# Tuning a nanobody against PqqD

A single phenylalanine sits in a helix at this site on PqqD, an oily ring on a stretch otherwise rich in glutamate and arginine. The target, coenzyme PQQ synthesis protein D, comes from Novosphingobium, and the binder is a nanobody.

Target sequence: MGKLVQRAWGMLGSAQENSTLLLNVQAGRYHELNEVASRIWELLAQPIDEDDIVATLEAEYDVPAADCRDQVIAFLRELRERGMLEVV

Starting nanobody: QVQLQESGGGLVQAGGSLRLSCTASGRGFSSYTMGWFRQAPGKDREFVAAIARLGLITDNAGSVKGRFTISRDNAKNTVYLQMNSLKPEDTAVYYCAASSSSDASDEANADYWGQGTQVTVSS

Co-folded model of the target and the binder:
């Protein structure tokens, strides 16, 4: 099992119909996540590893497994680079 | 090498809308985080909005949240900025930028810049 990851602190979130709006109050920045990204963000509310995220999305969406994993990894990298993700 | 060309600027009345486009020439558009910056006369250039390589995350400055929407079409090598509910304080030259870093909100991370397009909002 890989390392557990979760949301970083400091983001205020609001669920929208097909997206999630995040406010970084300190930076005065807004992040908007589309439907799939919103689902990943929900899973990150508690510590979870990358394999479990991938497995959950594969079960919920009709996406080839290799493409799903690559997209999850790329998205988590985007979050990490923005300071929105932490390793537990 | 990537070259960026903005279009869609112009004169609009307050409360109106404009859509800016930025088309990239060269290879690898989908590998860049794309962003918009603006510079009003006598002010420093400031971040407006950015969109991640896959389009899954967008970032917006607080001053434009809810009014401006960034999007991209990787098949057309184009990034867009839809500007609604425009205010006179939105008057500026708008610049498209491409960054190999996911933090495109810092202009120091921009690898390529467009020439800019003027947006003027009259009261």
């Amino acid at each position: 099992m890989g390392k557990l990851v979760q949301r970083a602190w400091g983001m205020l979130g609001s669920a929208q119909e097909n997206s999630t709006l995040l406010l970084n109050v300190q930076a005065g920045r807004y992040h908007e996540l589309n439907e799939v990204a919103s689902r990943i963000w929900e899973l990150l509310a508690q510590p979870i590893d990358e394999d479990d995220i991938v497995a959950t999305l594969e079960a919920e969406y009709d996406v080839p497994a290799a493409d799903c994993r690559d997209q999850v990894i790329a998205f988590l990298r985007e979050l990490r680079e923005r300071g929105m993700l932490e390793v537990v | 090498q990537v070259q960026l060309q903005e279009s869609g600027g112009g004169l609009v009345q307050a409360g109106g809308s404009l859509r800016l486009s930025c088309t990239a020439s060269g290879r690898g558009f989908s590998s860049y985080t794309m962003g918009w910056f603006r510079q009003a006369p006598g002010k420093d250039r400031e971040f407006v909005a950015a969109i991640a390589r896959l389009g899954l995350i967008t970032d917006n400055a607080g001053s434009v949240k809810g009014r401006f929407t960034i999007s991209r079409d990787n098949a057309k090598n184009t990034v867009y900025l839809q500007m609604n509910s425009l205010k006179p304080e939105d008057t500026a030259v708008y610049y498209c930028a491409a960054s190999s870093s996911s933090d495109a909100s810092d202009e120091a991370n921009a690898d390529y810049w467009g020439q800019g397009t003027q947006v003027t909002v009259s009261s």

All structures and effects here come from a prediction model, and real binding may differ. Numbering runs sequentially along each chain, without an antibody scheme. Each variant mutates the template, meaning the best nanobody so far. The first template is the starting sequence, which the model cannot place confidently on PqqD.

## 1. Position 56

What does L to Y at position 56, in the CDR2 loop, do?

Result: Predicted binding is essentially unchanged. Tyrosine adds a ring and a hydroxyl, but the pose remains uncertain and the template stays.

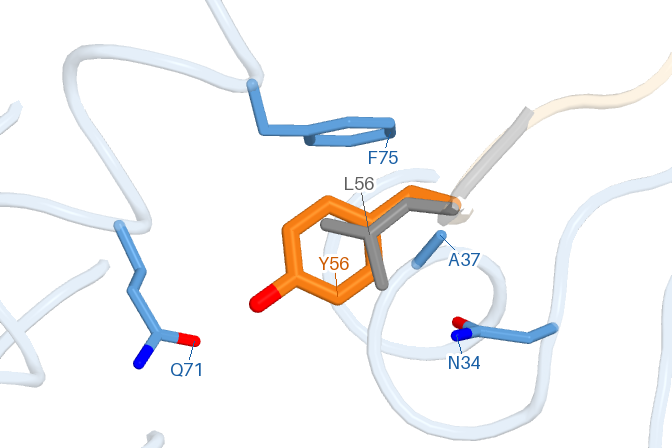
L to Y at position 56 near N34, A37, Q71 and F75, with the old side chain gray, the new one orange and target residues blue. Here and below, any dashes link polar atoms that lie close in one sampled model; the text follows the consensus of the predictions, so the two can differ.

## 2. Positions 53 and 58

What about R to H at position 53 with T to V at position 58, both in CDR2?

Result: The pair is inferior by the score. It removes a full positive charge and a hydroxyl, but without a reliable pose neither loss can be blamed.

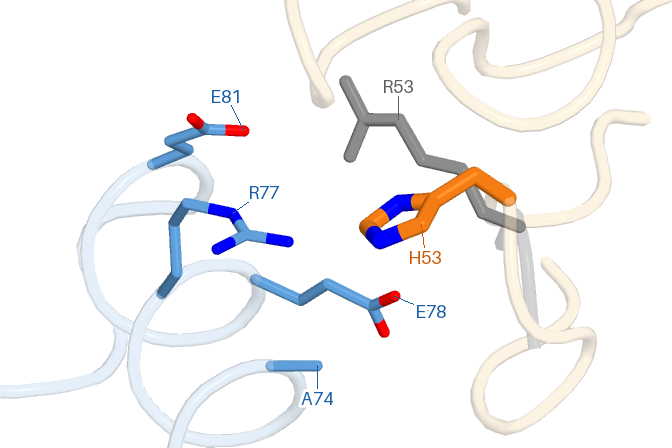
R to H at position 53, with target residues A74, R77, E78 and E81.

## 3. Position 57

How does I to V at position 57, in CDR2, fare?

Result: Predicted binding is reduced. Valine is one carbon smaller, and there are no trustworthy contacts to explain the drop.

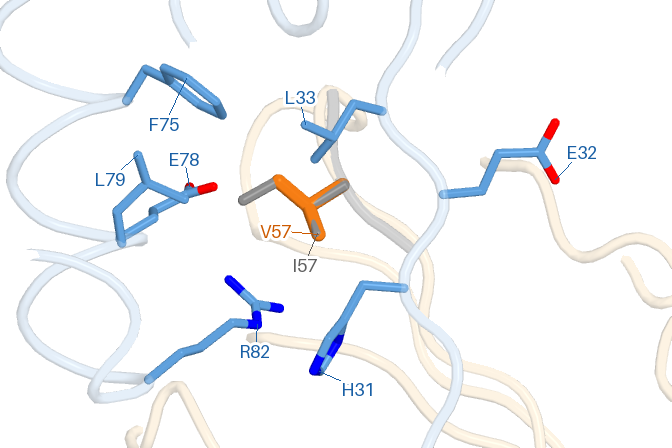
I to V at position 57, near the target's H31, L33, F75 and R82.

## 4. Positions 57 and 105

What happens with I to W at position 57 and S to Q at position 105, in CDR3?

Result: The predicted effect is negative. Both side chains grow, the nanobody still finds no definite placement, and the cause stays open.

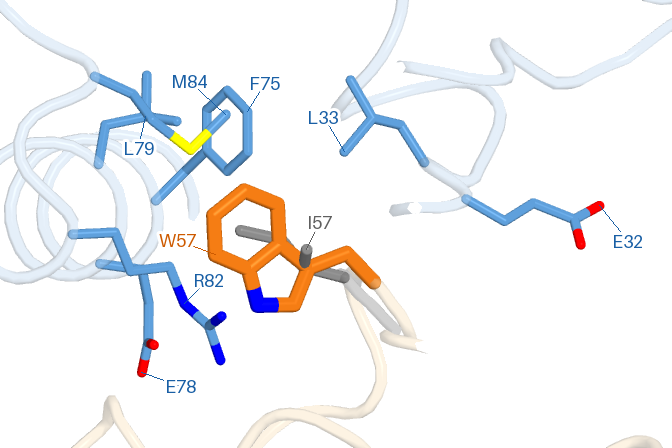
I to W at position 57, near the target's L33, F75, L79 and M84.

## 5. Position 56

Does L to I at position 56 make a difference?

Result: This variant is less likely to bind, by the model. Isoleucine moves the branch closer to the backbone, but the unsettled pose offers no explanation.

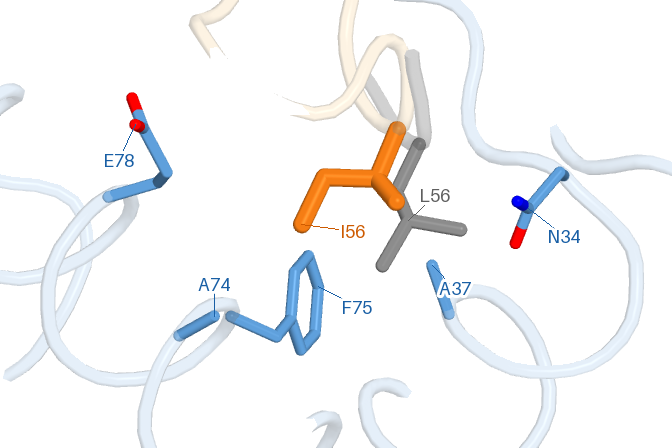
L to I at position 56, near the target's N34, A37 and F75.

## 6. Position 59

What follows from D to N at position 59, in CDR2?

Result: The mutation is computed to be unfavorable. It keeps the shape and removes a negative charge, though no interface is clear enough to show a partner for that charge.

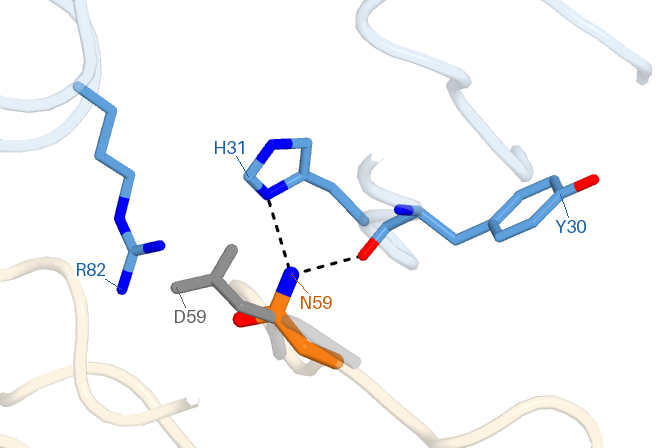
D to N at position 59, with target residues Y30, H31 and R82.

## 7. Position 59

And D to Y at position 59?

Result: Predicted binding is reduced, and the pose stays unresolved. Both replacements remove the carboxylate, which hints that the charge is useful.

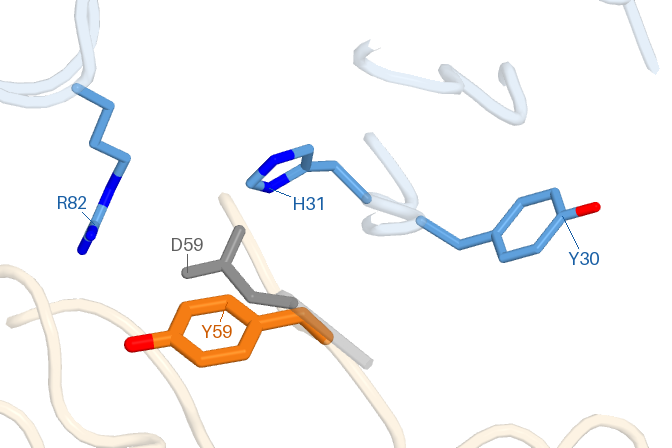
D to Y at position 59, with target residues Y30, H31 and R82.

## 8. Position 56

What does L to W at position 56 do?

Result: Predicted binding is greatly improved, and this variant becomes the template. The model now settles on a pose. W56 rests against the target's N34, V36, A37, Q71 and F75, and its backbone hydrogen-bonds to that of N34. The broad indole probably covers this partly hydrophobic patch in a way that leucine, isoleucine and even tyrosine cannot.

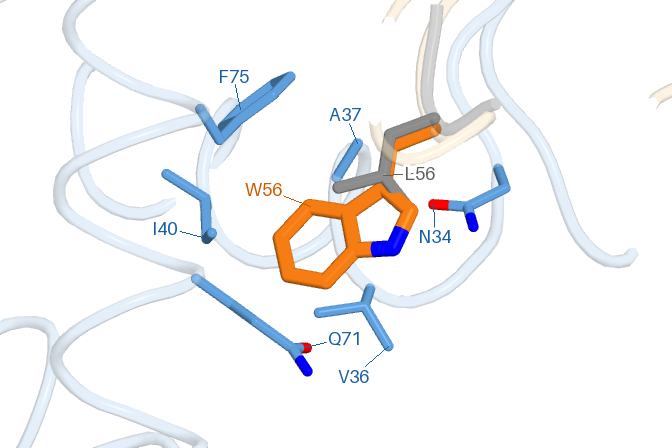
L to W at position 56, among the target's N34, V36, A37, I40, Q71 and F75.

## 9. Position 103

How does D to Y at position 103, in CDR3, fare?

Result: It is far superior by the score and is carried forward. The aspartate had no lasting contact, while tyrosine lies against the target's E81 and R82. A ring can cover the carbon stems of these charged residues, and removing an acid near E81 may also help.

Elsewhere, the binder's A52 and R53 now meet the target's E78, and D59 meets R82, while S102 loses its hydrogen bond to E81.

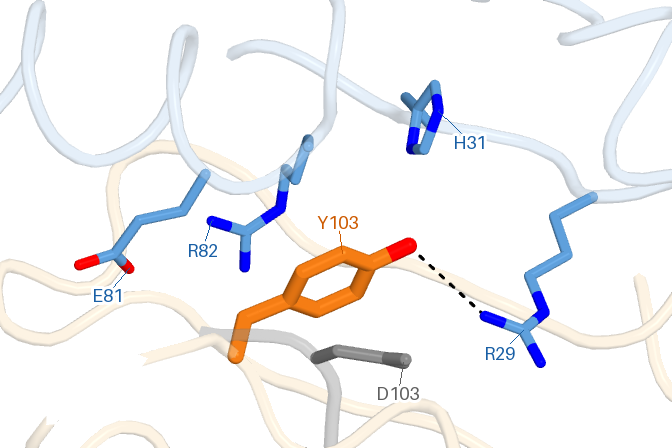
D to Y at position 103, with target residues R29, H31, E81 and R82.

## 10. Position 58

What about T to Y at position 58?

Result: The predicted effect is strongly negative. T58 pairs backbone to backbone with the target's strand residue E32, and with tyrosine the whole pose becomes uncertain. The bulky ring may keep the two backbones apart.

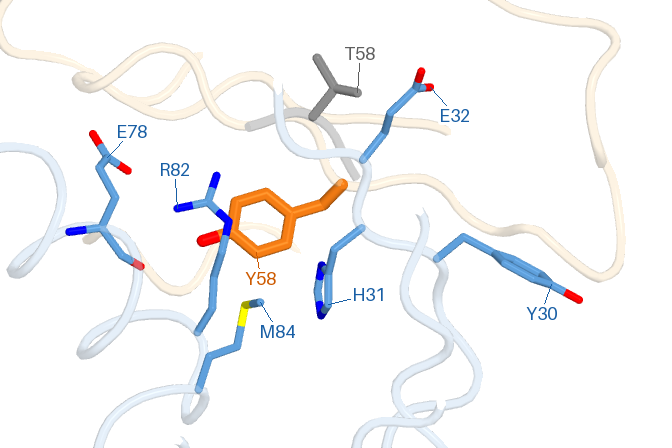
T to Y at position 58, laid onto the template's pose near the target's Y30, H31 and E32.

## 11. Position 54

What happens with L to G at position 54, in CDR2?

Result: The variant is much less likely to bind, by the model. L54 leans on the target's Q71, and glycine has nothing to put there. The binder's R53 also loses packing and a backbone hydrogen bond with E78, and D59 no longer packs against R82. New bonds from S102 to the target's E78 and E81 do not compensate. Glycine may loosen the whole loop.

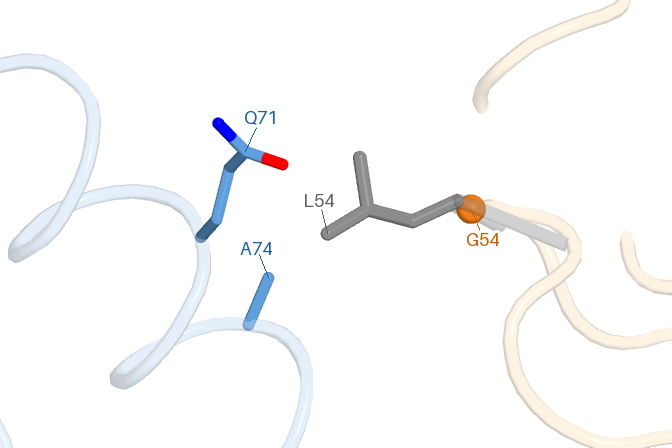
L to G at position 54, with target residues Q71 and A74.

## 12. Positions 102 and 103

How do S to H at position 102 and Y to E at position 103, both in CDR3, act together?

Result: Predicted binding is sharply reduced. Where serine only grazed the target's E81, histidine bonds to its backbone and packs against E81 and R82. Glutamate, however, loses the tyrosine's contacts with both, and the binder's F47 leaves the target's R29. Trading the ring for an acid is a plausible cause, though the pair cannot be separated.

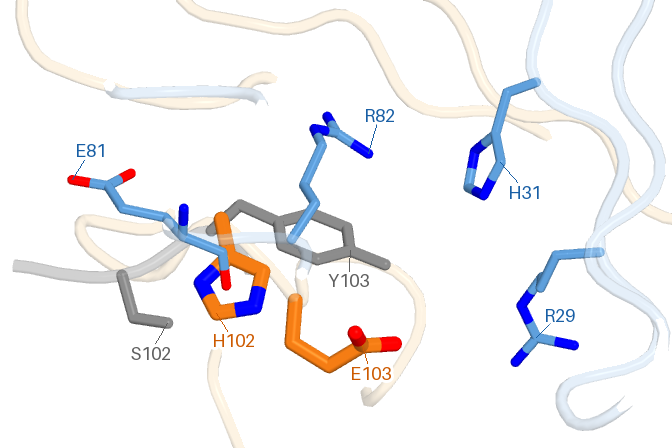
S to H at position 102 and Y to E at position 103, near the target's E81 and R82.

## 13. Position 57

What does I to V at position 57 do on the present template?

Result: It is computed to be highly unfavorable. I57 nestles among the target's H31, L33, F75, R82 and M84, while valine no longer reaches H31 or M84. One missing carbon apparently leaves this largely hydrophobic pocket underfilled.

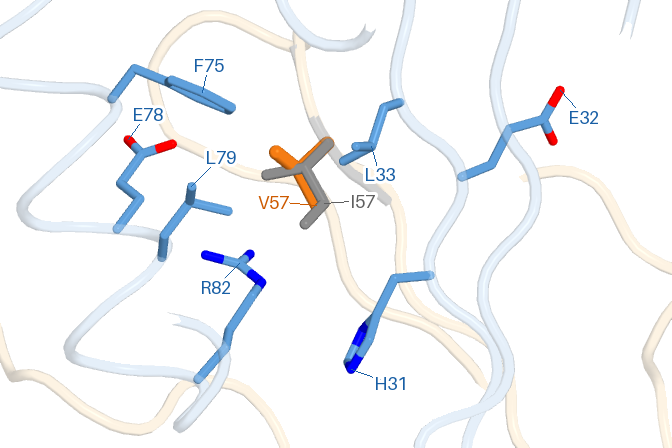
I to V at position 57, near the target's H31, L33, F75, L79 and R82.

## 14. Position 102

Does S to N at position 102 matter?

Result: The predicted effect is about neutral, so the template stays. Asparagine, like serine, only brushes the target's E81. The binder's Y103 gains a backbone hydrogen bond to E81, with no evident benefit.

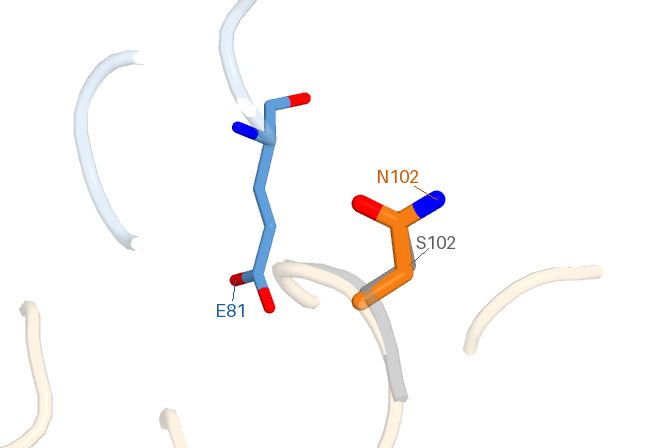
S to N at position 102, beside the target's E81.

## 15. Positions 56 and 57

What about W to H at position 56 with I to W at position 57?

Result: The pair is far inferior by the score, and the model can no longer place the nanobody reliably. Both original residues touch the target's F75 from adjoining patches. Histidine may cover too little and tryptophan may crowd the pocket, but their shares are unknown.

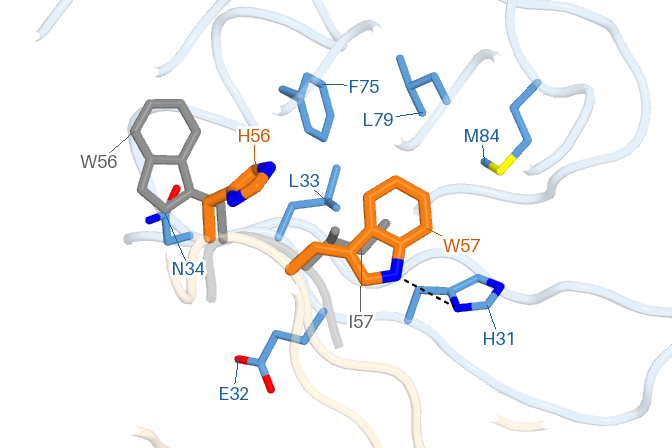
W to H at position 56 and I to W at position 57, near the target's L33, N34, F75 and M84.

## 16. Positions 102 and 106

What follows from S to N at position 102 with D to E at position 106, in CDR3?

Result: Predicted binding is roughly unchanged, and neither mutation is kept. The contacts shift as they did with N102 alone. Neither acid at position 106 steadily touches PqqD, which probably explains why its length matters little.

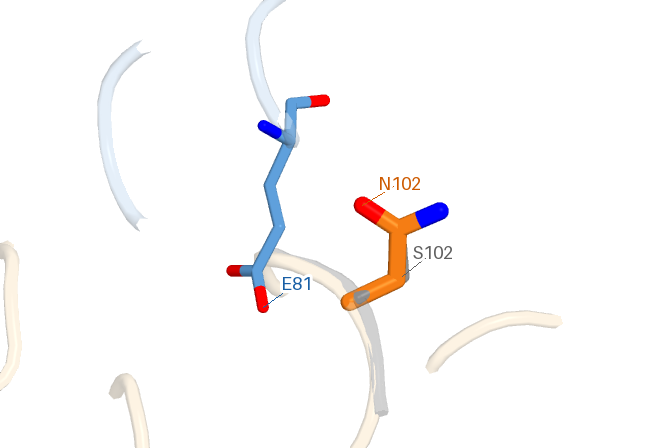
S to N at position 102, with the target's E81.

## 17. Positions 33 and 52

How does T to N at position 33, in CDR1, fare with A to N at position 52, in CDR2?

Result: The model finds this variant far less likely to bind. The binder's position 33 remains marginal. N52 adds a hydrogen bond to the target's E78, but R53 loses its salt bridge, packing and backbone bond there. New bonds from S102 and Y103 to the target's E81 do not make up the loss. Asparagine at position 52 may displace its neighbor, though neither mutation is tested alone.

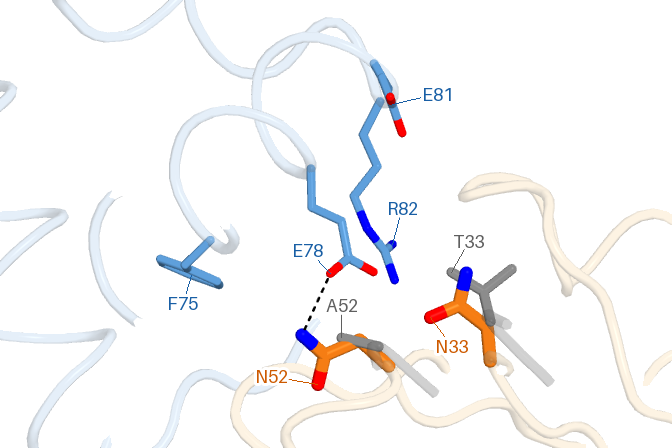
T to N at position 33 and A to N at position 52, near the target's F75, E78, E81 and R82.

## 18. Positions 52 and 53

What happens with A to R at position 52 and R to S at position 53?

Result: The predicted effect is negative by a wide margin. R52 forms a salt bridge with the target's E81 but sits near the like-charged R82. Serine loses everything R53 had, including salt bridges to the target's E78 and E81 and a backbone bond to E78. Moving the arginine by one position seems to put its charge and bulk in a poorer spot.

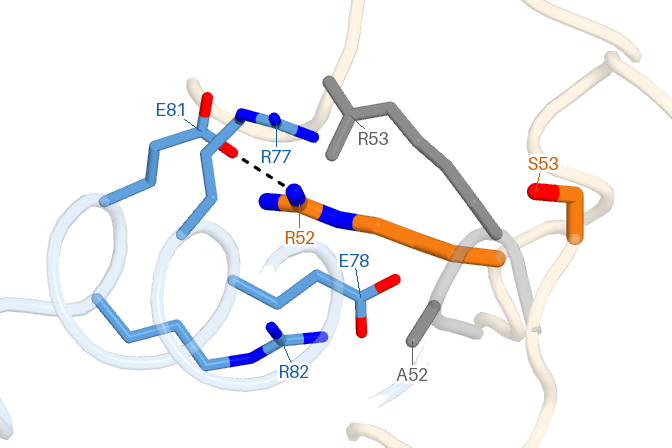
A to R at position 52 and R to S at position 53, with target residues R77, E78, E81 and R82.

## 19. Positions 52 and 105

What do A to G at position 52 and S to I at position 105 do together?

Result: Predicted binding is improved, and both mutations are kept. Glycine only skims the target's E78 and R82, giving up alanine's packing on E78. I105 keeps the backbone hydrogen bond to the target's R29 but loses serine's side-chain bond.

The gains lie elsewhere: the binder's Y103 spreads onto the target's A74 and R77, and S102 bonds to E81. R53 loses its packing and salt bridge with E78, but also escapes the like-charged R77. The loops may settle better, though neither mutation can take sole credit.

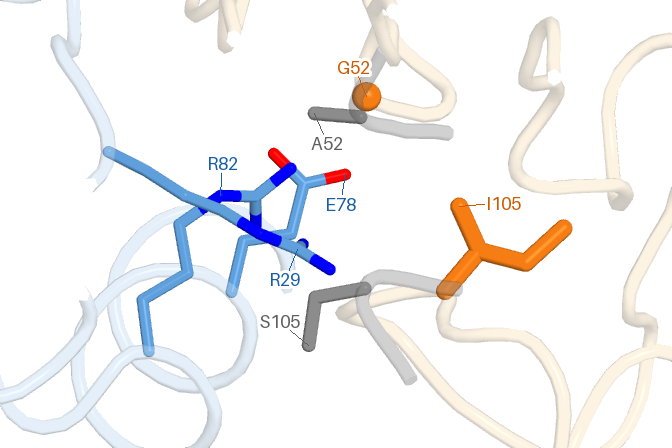
A to G at position 52 and S to I at position 105, with target residues R29, E78 and R82.

## What PqqD wants from a binder

The best design is variant 19, which differs from the start at G52, W56, Y103 and I105. It is far superior by the score and has a confidently modelled interface.

Final nanobody: QVQLQESGGGLVQAGGSLRLSCTASGRGFSSYTMGWFRQAPGKDREFVAAIGRLGWITDNAGSVKGRFTISRDNAKNTVYLQMNSLKPEDTAVYYCAASSSSYAIDEANADYWGQGTQVTVSS

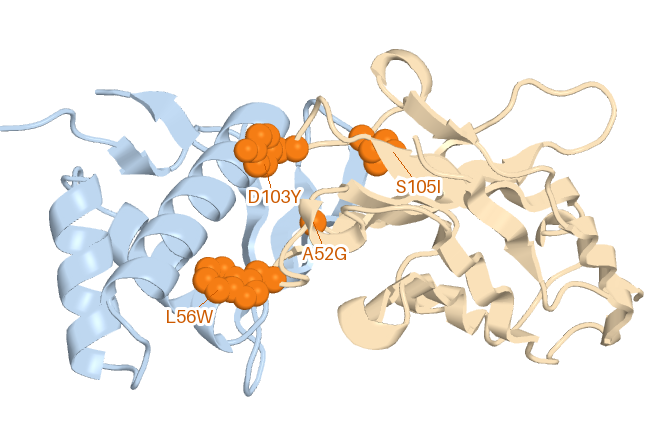
The final complex, with PqqD pale blue, the nanobody pale orange and the side chains changed from the start as orange spheres.

The predictions favor a hydrophobic CDR2 around the target's F75: tryptophan at position 56, isoleucine at 57 and leucine at 54, against the target's Q71. The binder's W56, T58 and N60 pair their backbones with the target's N34, E32 and Y30, and a compact side chain at 58 appears to suit that arrangement. An acid at 59 meets the target's H31 and R82, and R53 keeps a backbone bond to E78.

In CDR3, the model prefers tyrosine at position 103, lying across the target's helix from A74 to E81, while the backbones of A104 and I105 bond to the target's E81 and R29. The framework residue F47 rests on the target's R29, and K65 on L21 and Y30. Positions 102 and 106 tolerate the conservative swaps tried.

The predictions argue against shrinking positions 54, 56 or 57, putting a ring at 58, removing the acid at 59 or placing one at 103. Larger residues at 52 also fare poorly, though they are only tested in pairs. Here, an extra hydrogen bond or salt bridge is not expected to repay the loss of a close fit.